# Substitutions in a nanobody against a MaoC-like dehydratase domain protein

The target is a protein from Virgibacillus dokdonensis, annotated as containing the N-terminal domain of a MaoC-like dehydratase.

Target sequence: MRYRQQIKLTNAWIKRYAQSIGAPLQQKNNAFIAPSTMPTIFWQCFPNPPLHNCVVIHGSQQFIYSKPLVSGMVLDCELTLVKRKKLDTYTFFVFELTCKYNNCICVVSTITLKQVGVSTEVKSNK

Starting nanobody: EVQLLESGGGLVQPGGSLRLSCAASGRISDLDKVAWFRQAPGKERELVSEIAIGDIIYYADSVKGRFTISRDNSKNTLYLQMNSLKPEDTAVYYCNAQRYRRGVLRAYWGQGTLVTVSS

This is the structural model for those sequences.
Amino acid sequence: MRYRQQIKLTNAWIKRYAQSIGAPLQQKNNAFIAPSTMPTIFWQCFPNPPLHNCVVIHGSQQFIYSKPLVSGMVLDCELTLVKRKKLDTYTFFVFELTCKYNNCICVVSTITLKQVGVSTEVKSNK
Amino acid sequence: EVQLLESGGGLVQPGGSLRLSCAASGRISDLDKVAWFRQAPGKERELVSEIAIGDIIYYADSVKGRFTISRDNSKNTLYLQMNSLKPEDTAVYYCNAQRYRRGVLRAYWGQGTLVTVSS
């Protein structure tokens, strides 16, 4: 399964993320440089991941950068399900996230997620 | 824990408009993703529209140009403006939110509000 999304990096978003992790805010040429861990949250930008009904624990994250991410970029991102393994009490997912700018790879990230339990479903007027 | 309560559903004629509201018990600005889903009788629940992290907005193809999602952080409320309604839009509409904290993602659902589009 592959999911595609354009992700716009704004000044406000980079500032908010940097503050949330206690990282210093760095600038270059009137643009903010995204902290190197910021792609950790990009998987949440995708509208139809199979995880919206789940309790999900973020396991591990790897990043391979070719170009830093800066504010003003509109990234062409692809999220690919690489591995799914069901265990007794949870399911492991491994996703690969590729973010491109002007058709050039900026970062490739591997994201491990652990699905435990099921989100509270709506008790509808059935 | 986040509680979501939808309102604004009802009966409307084809071509009409409705505005759905979803009140959140916590700060809506602390939610990483907020969304509207719908479920027609005998069908699976489907994503209608969402505001994702980074303020990325999505619309299902079936509602593009007719529906508008928005939120008002000062009122802790998510909205869905539905214009040019069609009988195919008849469904129970659900508010959904996701919160990501300390490596854990949790999803929350409202109870739903019925929208009926009929002559």

Every structure here, and every gain, loss or tie in binding, is computed rather than measured. Numbering is sequential along each chain, not by an antibody scheme. The starting nanobody finds no reliable placement on the target. Each variant is built on, and compared with, the best so far, called the working design.

## 1. Asp32Asn

For the Asp32Asn variant, binding probably improves. The nanobody now takes a defined position, with Asn32 of CDR1 resting against target Gln44 and hydrogen bonding to it. A neutral amide may be easier to bury here than a charged carboxylate. The substitution enters the working design.

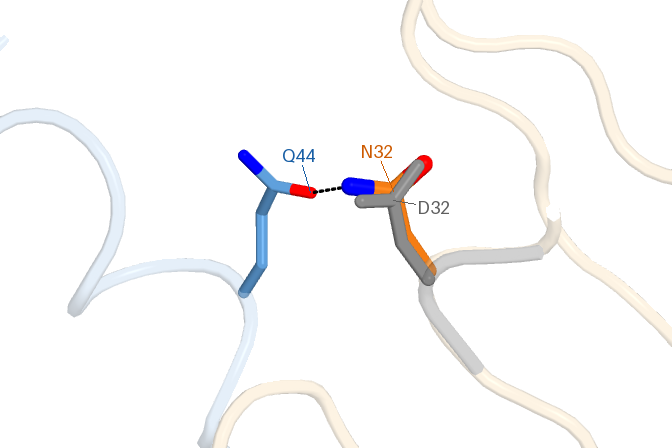
Asp32Asn beside target Gln44, with the old side chain gray, the new one orange and target residues blue. Here and below, any dashes link polar atoms that lie close in one sampled model; the discussion ignores those that don't recur across predictions.

## 2. Ala52Gln

With Ala52Gln, affinity will probably fall sharply. In CDR2, Ala52 sits against target Cys45, whereas the glutamine variant cannot be placed reliably. The site may be too tight or too nonpolar for a long amide. Alanine stays.

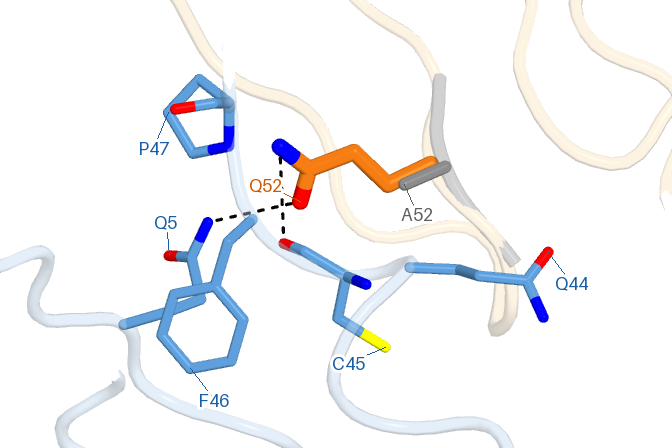
Ala52Gln with target Gln44, Cys45, Phe46 and Pro47.

## 3. Lys33Arg and Tyr100His

Once Lys33Arg and Tyr100His are made, the modelled interaction is severely undermined. Lys33 in CDR1 hydrogen bonds to the backbone of target Gln44 and Phe46. Tyr100 in CDR3 lies against target Trp43, Gln44 and His58, hydrogen bonding to the last. The variant has no dependable pose, and this pairing cannot apportion blame. Both substitutions are dropped.

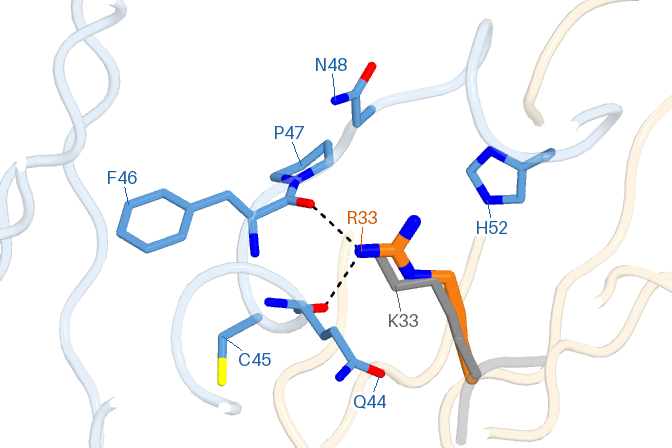
Lys33Arg near target Gln44, Phe46 and His52.

## 4. Lys33Arg

Lys33Arg alone is predicted to make the nanobody bind worse. Arginine keeps lysine's backbone hydrogen bonds and adds contact with target His52, so the contacts do not explain the decline. It is milder than in variant 3, suggesting that Tyr100His adds harm there. Lysine stays.

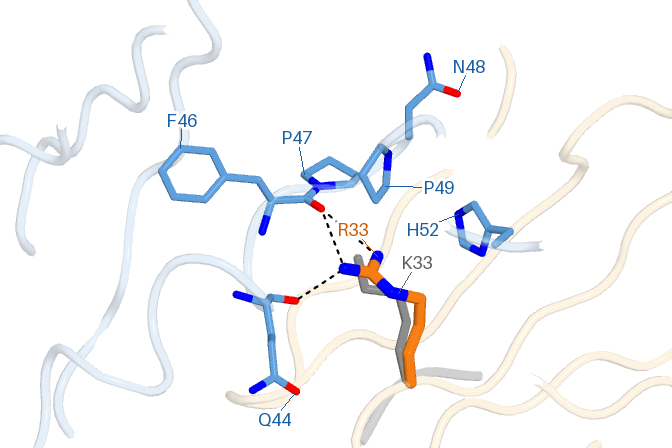
Lys33Arg with target Gln44, Phe46, Pro47 and His52.

## 5. Gly54Ser

Against the working design, Gly54Ser is predicted to leave a much poorer binder. Gly54 in CDR2 only grazes target Trp13, and with serine no clear placement emerges. A hydroxyl may be poorly accommodated beside this largely nonpolar ring. The variant is set aside.

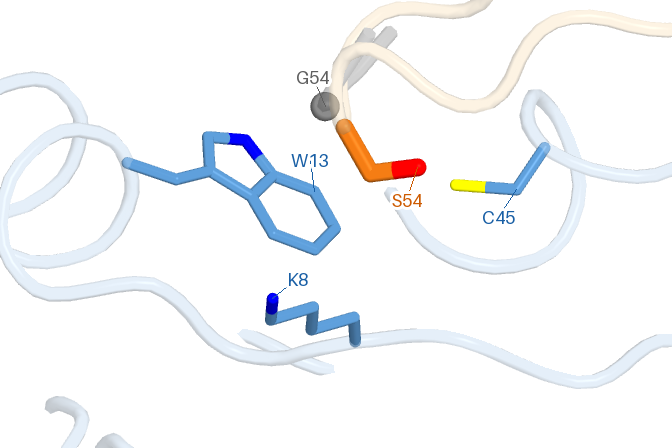
Gly54Ser near target Lys8, Trp13 and Cys45.

## 6. Gly54Ile and Tyr100Lys

For the variant combining Gly54Ile and Tyr100Lys, binding probably improves greatly. Ile54 packs against target Trp13 and Cys45, a surface glycine hardly uses. Lys100 gives up tyrosine's packing and hydrogen bond and only skims target Gln44.

Elsewhere, binder Tyr58 reaches target Tyr3, binder Val104 meets target Ile57, and binder Gln98 hydrogen bonds to target Asn48. Binder Ile53 and Ile56 leave target Ile41 and Ile7, respectively, and binder Gly103 loses its backbone hydrogen bond with target His58.

Hydrophobic packing at position 54 is a plausible benefit and fits serine's poor showing, but neither substitution is isolated. Both are carried forward.

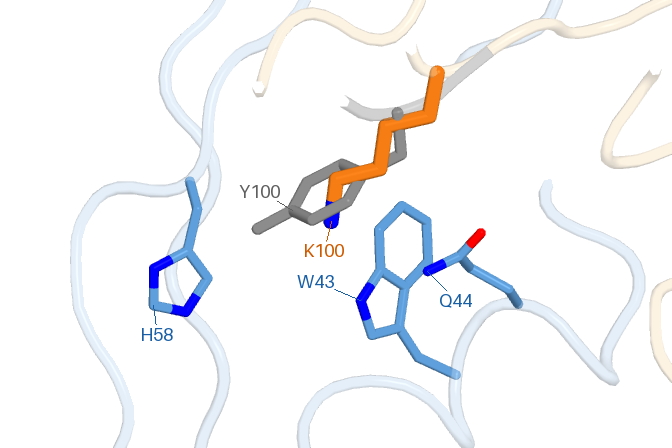
Tyr100Lys with target Trp43, Gln44 and His58.

## 7. Asn96Ser

With Asn96Ser, affinity will probably increase. At the base of CDR3, asparagine scarcely reaches target His52, while serine hydrogen bonds to it. Binder Gln98 also settles against that histidine, and framework Phe37 and Leu47 meet target Pro49. The smaller side chain may let this face sit closer. Ser96 joins the working design.

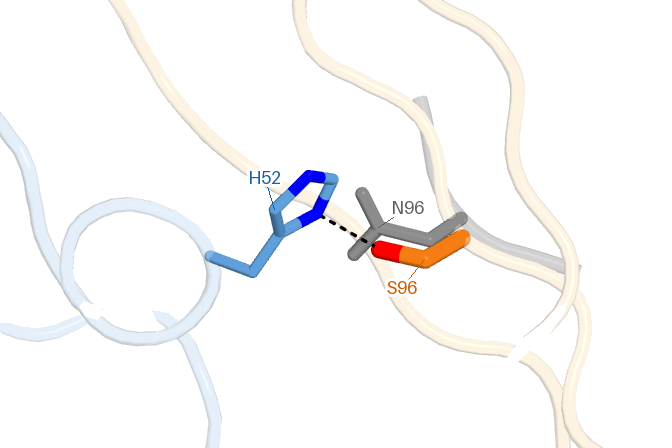
Asn96Ser beside target His52.

## 8. Tyr58Trp

Once Tyr58Trp is made, the predicted interaction stays about the same. Either ring at this CDR2 position lies against target Tyr3 and Pro47, suggesting that tyrosine already supplies enough aromatic surface. Tyrosine is retained.

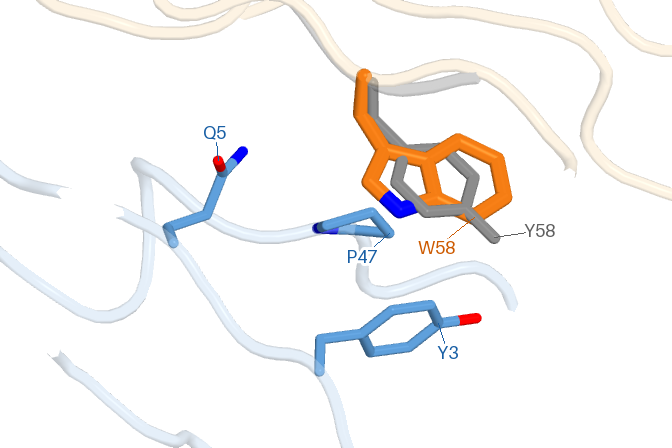
Tyr58Trp with target Tyr3, Gln5 and Pro47.

## 9. Leu105Val

Leu105Val is expected to make the nanobody bind far worse. Leu105 in CDR3 packs against target Trp43 and Val56, and its backbone hydrogen bonds with that of Val56 in a target strand. Valine yields no trustworthy pose. Although hydrophobic, it may be too short to fill the site. Leucine stays.

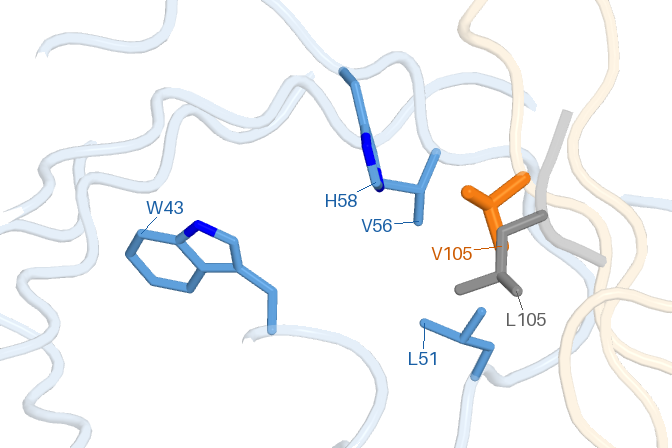
Leu105Val among target Trp43, Leu51, Val56 and His58.

## 10. Ile53Val and Gly103Ala

Against the working design, Ile53Val with Gly103Ala is predicted to give a much poorer binder. In CDR2, Val53 keeps isoleucine's contacts with target Gln44 and Cys45. In CDR3, Gly103 only brushes target Val56, Ile57 and His58, while alanine forms a backbone hydrogen bond with His58. Framework Phe37 leaves target Pro49. These modest shifts do not readily explain the drop or assign it to either substitution. Neither is kept.

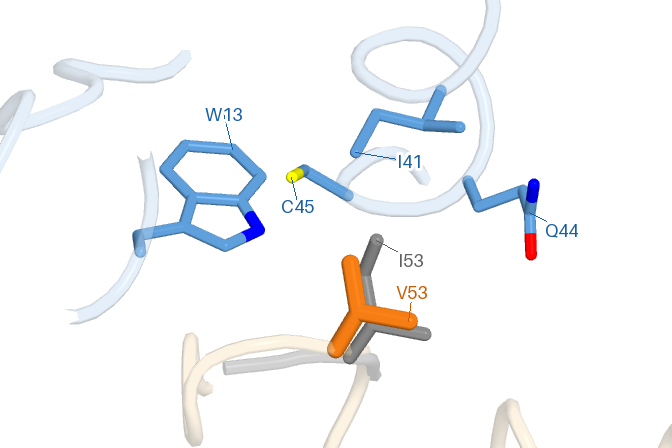
Ile53Val with target Trp13, Ile41, Gln44 and Cys45.

## 11. Glu50Pro

For the Glu50Pro variant, binding probably deteriorates badly. Glu50, at the start of CDR2, rests on target Pro47, and the proline variant has no settled placement. Proline lacks a backbone NH and may distort the strand supporting the loop. Glutamate stays.

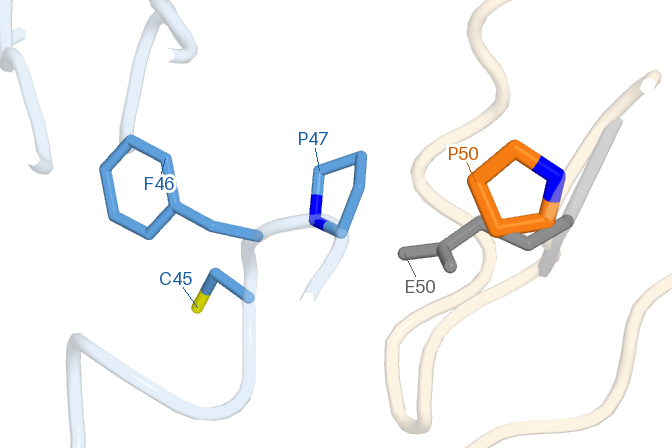
Glu50Pro laid onto the earlier design's pose, near target Cys45, Phe46 and Pro47.

## 12. Tyr58Ser

With Tyr58Ser, affinity will probably decrease steeply. The ring that covers target Tyr3 and Pro47 is gone, and the pose becomes uncertain. Since tryptophan is tolerated, broad aromatic surface seems to matter more than a hydroxyl. Tyrosine stays.

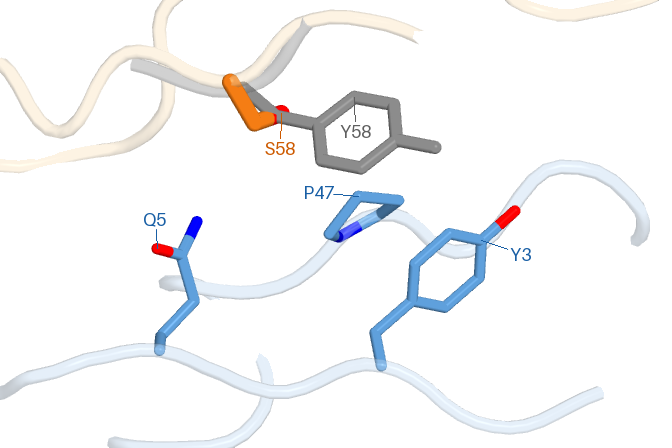
Tyr58Ser laid onto the earlier design's pose, with target Tyr3, Gln5 and Pro47.

## 13. Ile57Pro

Once Ile57Pro is made, the computed interaction is greatly weakened. Binder Ile57 in CDR2 makes only glancing contact with target Gln5, yet proline leaves no reliable pose. The likely cause is a backbone disturbance that displaces its neighbors. Isoleucine stays.

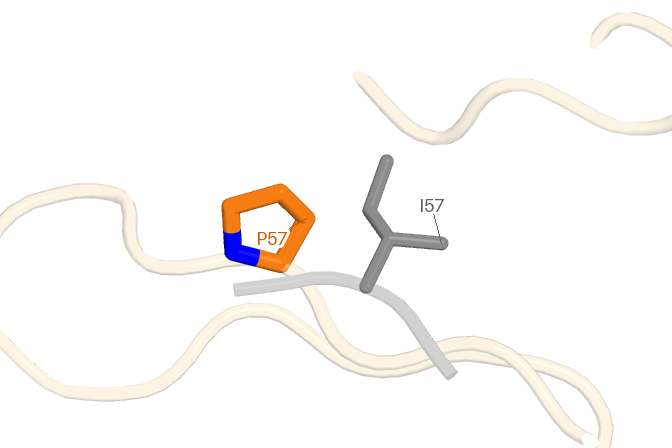
Ile57Pro, with no target residue close enough to be drawn.

## 14. Leu105Gln

Leu105Gln is predicted to make the nanobody bind much worse. Glutamine keeps the backbone hydrogen bond with target Val56 and adds a hydrogen bond to target His58, but loses leucine's packing on target Trp43 and Val56.

Binder Lys100 gains packing and a hydrogen bond with target His58, and binder Ile53 regains target Ile41. Meanwhile, binder Ile54, Tyr58 and Gln98 lose target Cys45, Tyr3 and Asn48, respectively. Taken with valine, this suggests that position 105 needs both reach and hydrophobicity. Leucine stays.

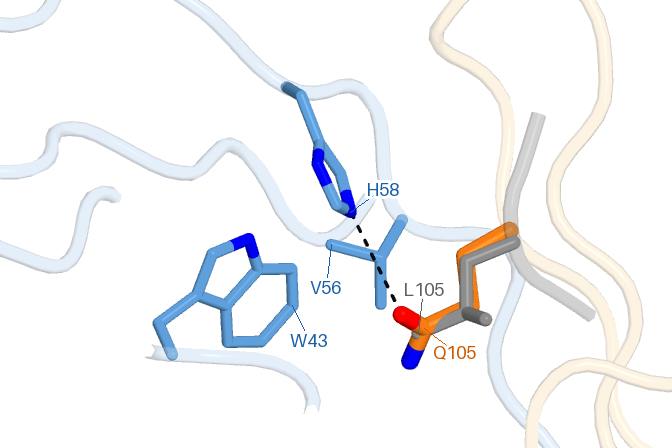
Leu105Gln with target Trp43, Val56 and His58.

## 15. Ser96Arg and Gly103Leu

Against the working design, Ser96Arg with Gly103Leu is expected to leave a far poorer binder. Arg96 loses serine's hydrogen bond and only grazes target Leu51, His52 and Asn53. Leu103 gains packing and a backbone hydrogen bond with target His58, and binder Lys33 packs against target Gln44.

However, framework Phe37 and Leu47 leave target Pro49, and binder Glu50 leaves target Pro47. Arginine's bulk may push this face away, though the two substitutions cannot be separated. Neither is kept.

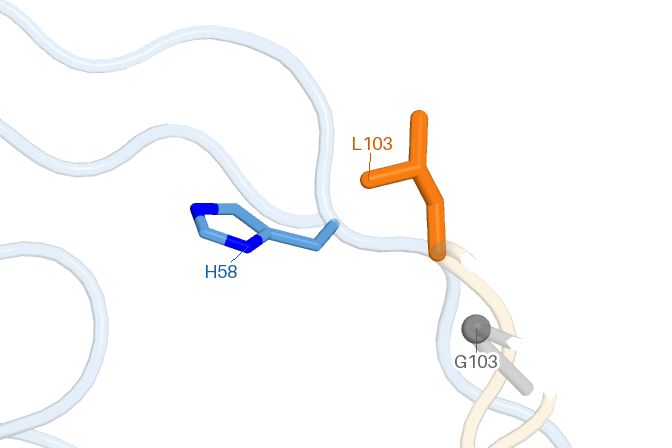
Gly103Leu beside target His58.

## 16. Ala52Ser

For the Ala52Ser variant, binding probably deteriorates substantially. Alanine's packing on target Cys45 gives way to faint contact with target Gln44 and Cys45, and framework Phe37 loses target Pro49. With glutamine also disfavored, the site appears to prefer a small, nonpolar side chain. Alanine stays.

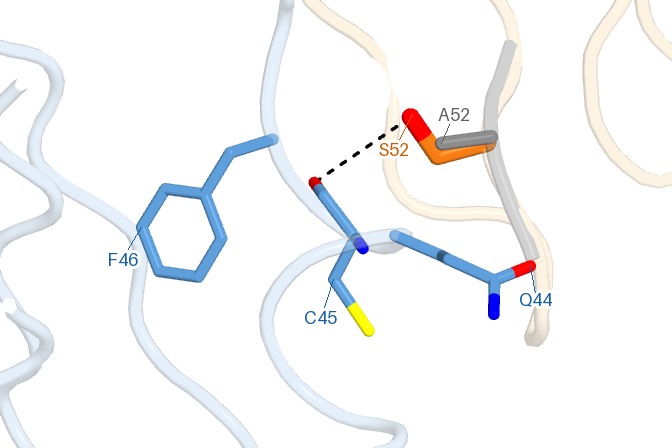
Ala52Ser with target Gln44, Cys45 and Phe46.

## 17. Arg106Tyr

With Arg106Tyr, affinity will probably fall a long way. Arg106 in CDR3 lies against target Val55, while the tyrosine variant cannot be positioned with confidence. A rigid ring may fit less well than arginine's flexible chain, or the charge may matter. Arginine stays.

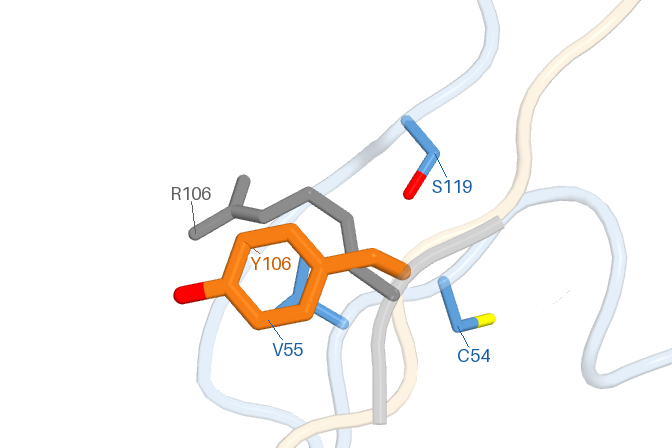
Arg106Tyr laid onto the earlier design's pose, near target Cys54, Val55 and Ser119.

## The final design

The best design overall is variant 7, carrying Asp32Asn, Gly54Ile, Asn96Ser and Tyr100Lys. It is predicted to bind far better than the starting nanobody, with a confidently modelled interface.

Final sequence: EVQLLESGGGLVQPGGSLRLSCAASGRISDLNKVAWFRQAPGKERELVSEIAIIDIIYYADSVKGRFTISRDNSKNTLYLQMNSLKPEDTAVYYCSAQRKRRGVLRAYWGQGTLVTVSS

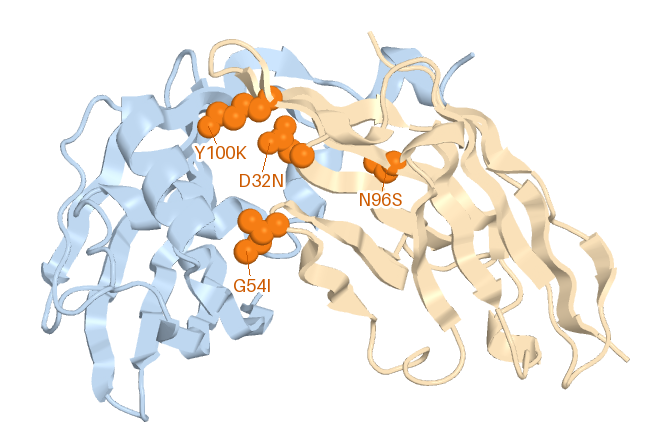
The whole final complex, with the target pale blue, the binder pale orange and side chains that differ from the start as orange spheres.

## What the target wants from a binder

Around target Trp13, Gln44 and Cys45, the predictions favor nonpolar CDR2 side chains: a small alanine at binder position 52, with isoleucines at 53, 54 and 56. The case for Ile54 rests on a paired substitution. At the polar edge, they favor neutral Asn32 bonding to target Gln44, and Lys33 bonding to the backbone of target Phe46.

Target Tyr3 and Pro47 suit an aromatic ring at binder position 58, either tyrosine or tryptophan. Target His52 suits a small hydrogen-bonding side chain at binder position 96. Framework residues share this face: Phe37 and Leu47 cover target Pro49, and Trp109 hydrogen bonds to target Asn53 and the backbone of His52.

Along the target strand, the predictions favor binder Leu105, which combines packing on target Trp43 and Val56 with a backbone hydrogen bond. Binder Val104 and Arg106 flank it, resting on target Ile57 and Val55.

The predictions disfavor serine or glutamine at binder position 52, serine at 54 or 58, proline at 50 or 57, arginine at 33, valine or glutamine at 105, and tyrosine at 106. An added hydrogen bond to target His58 is no guarantee of a predicted gain, particularly when hydrophobic packing is lost with it.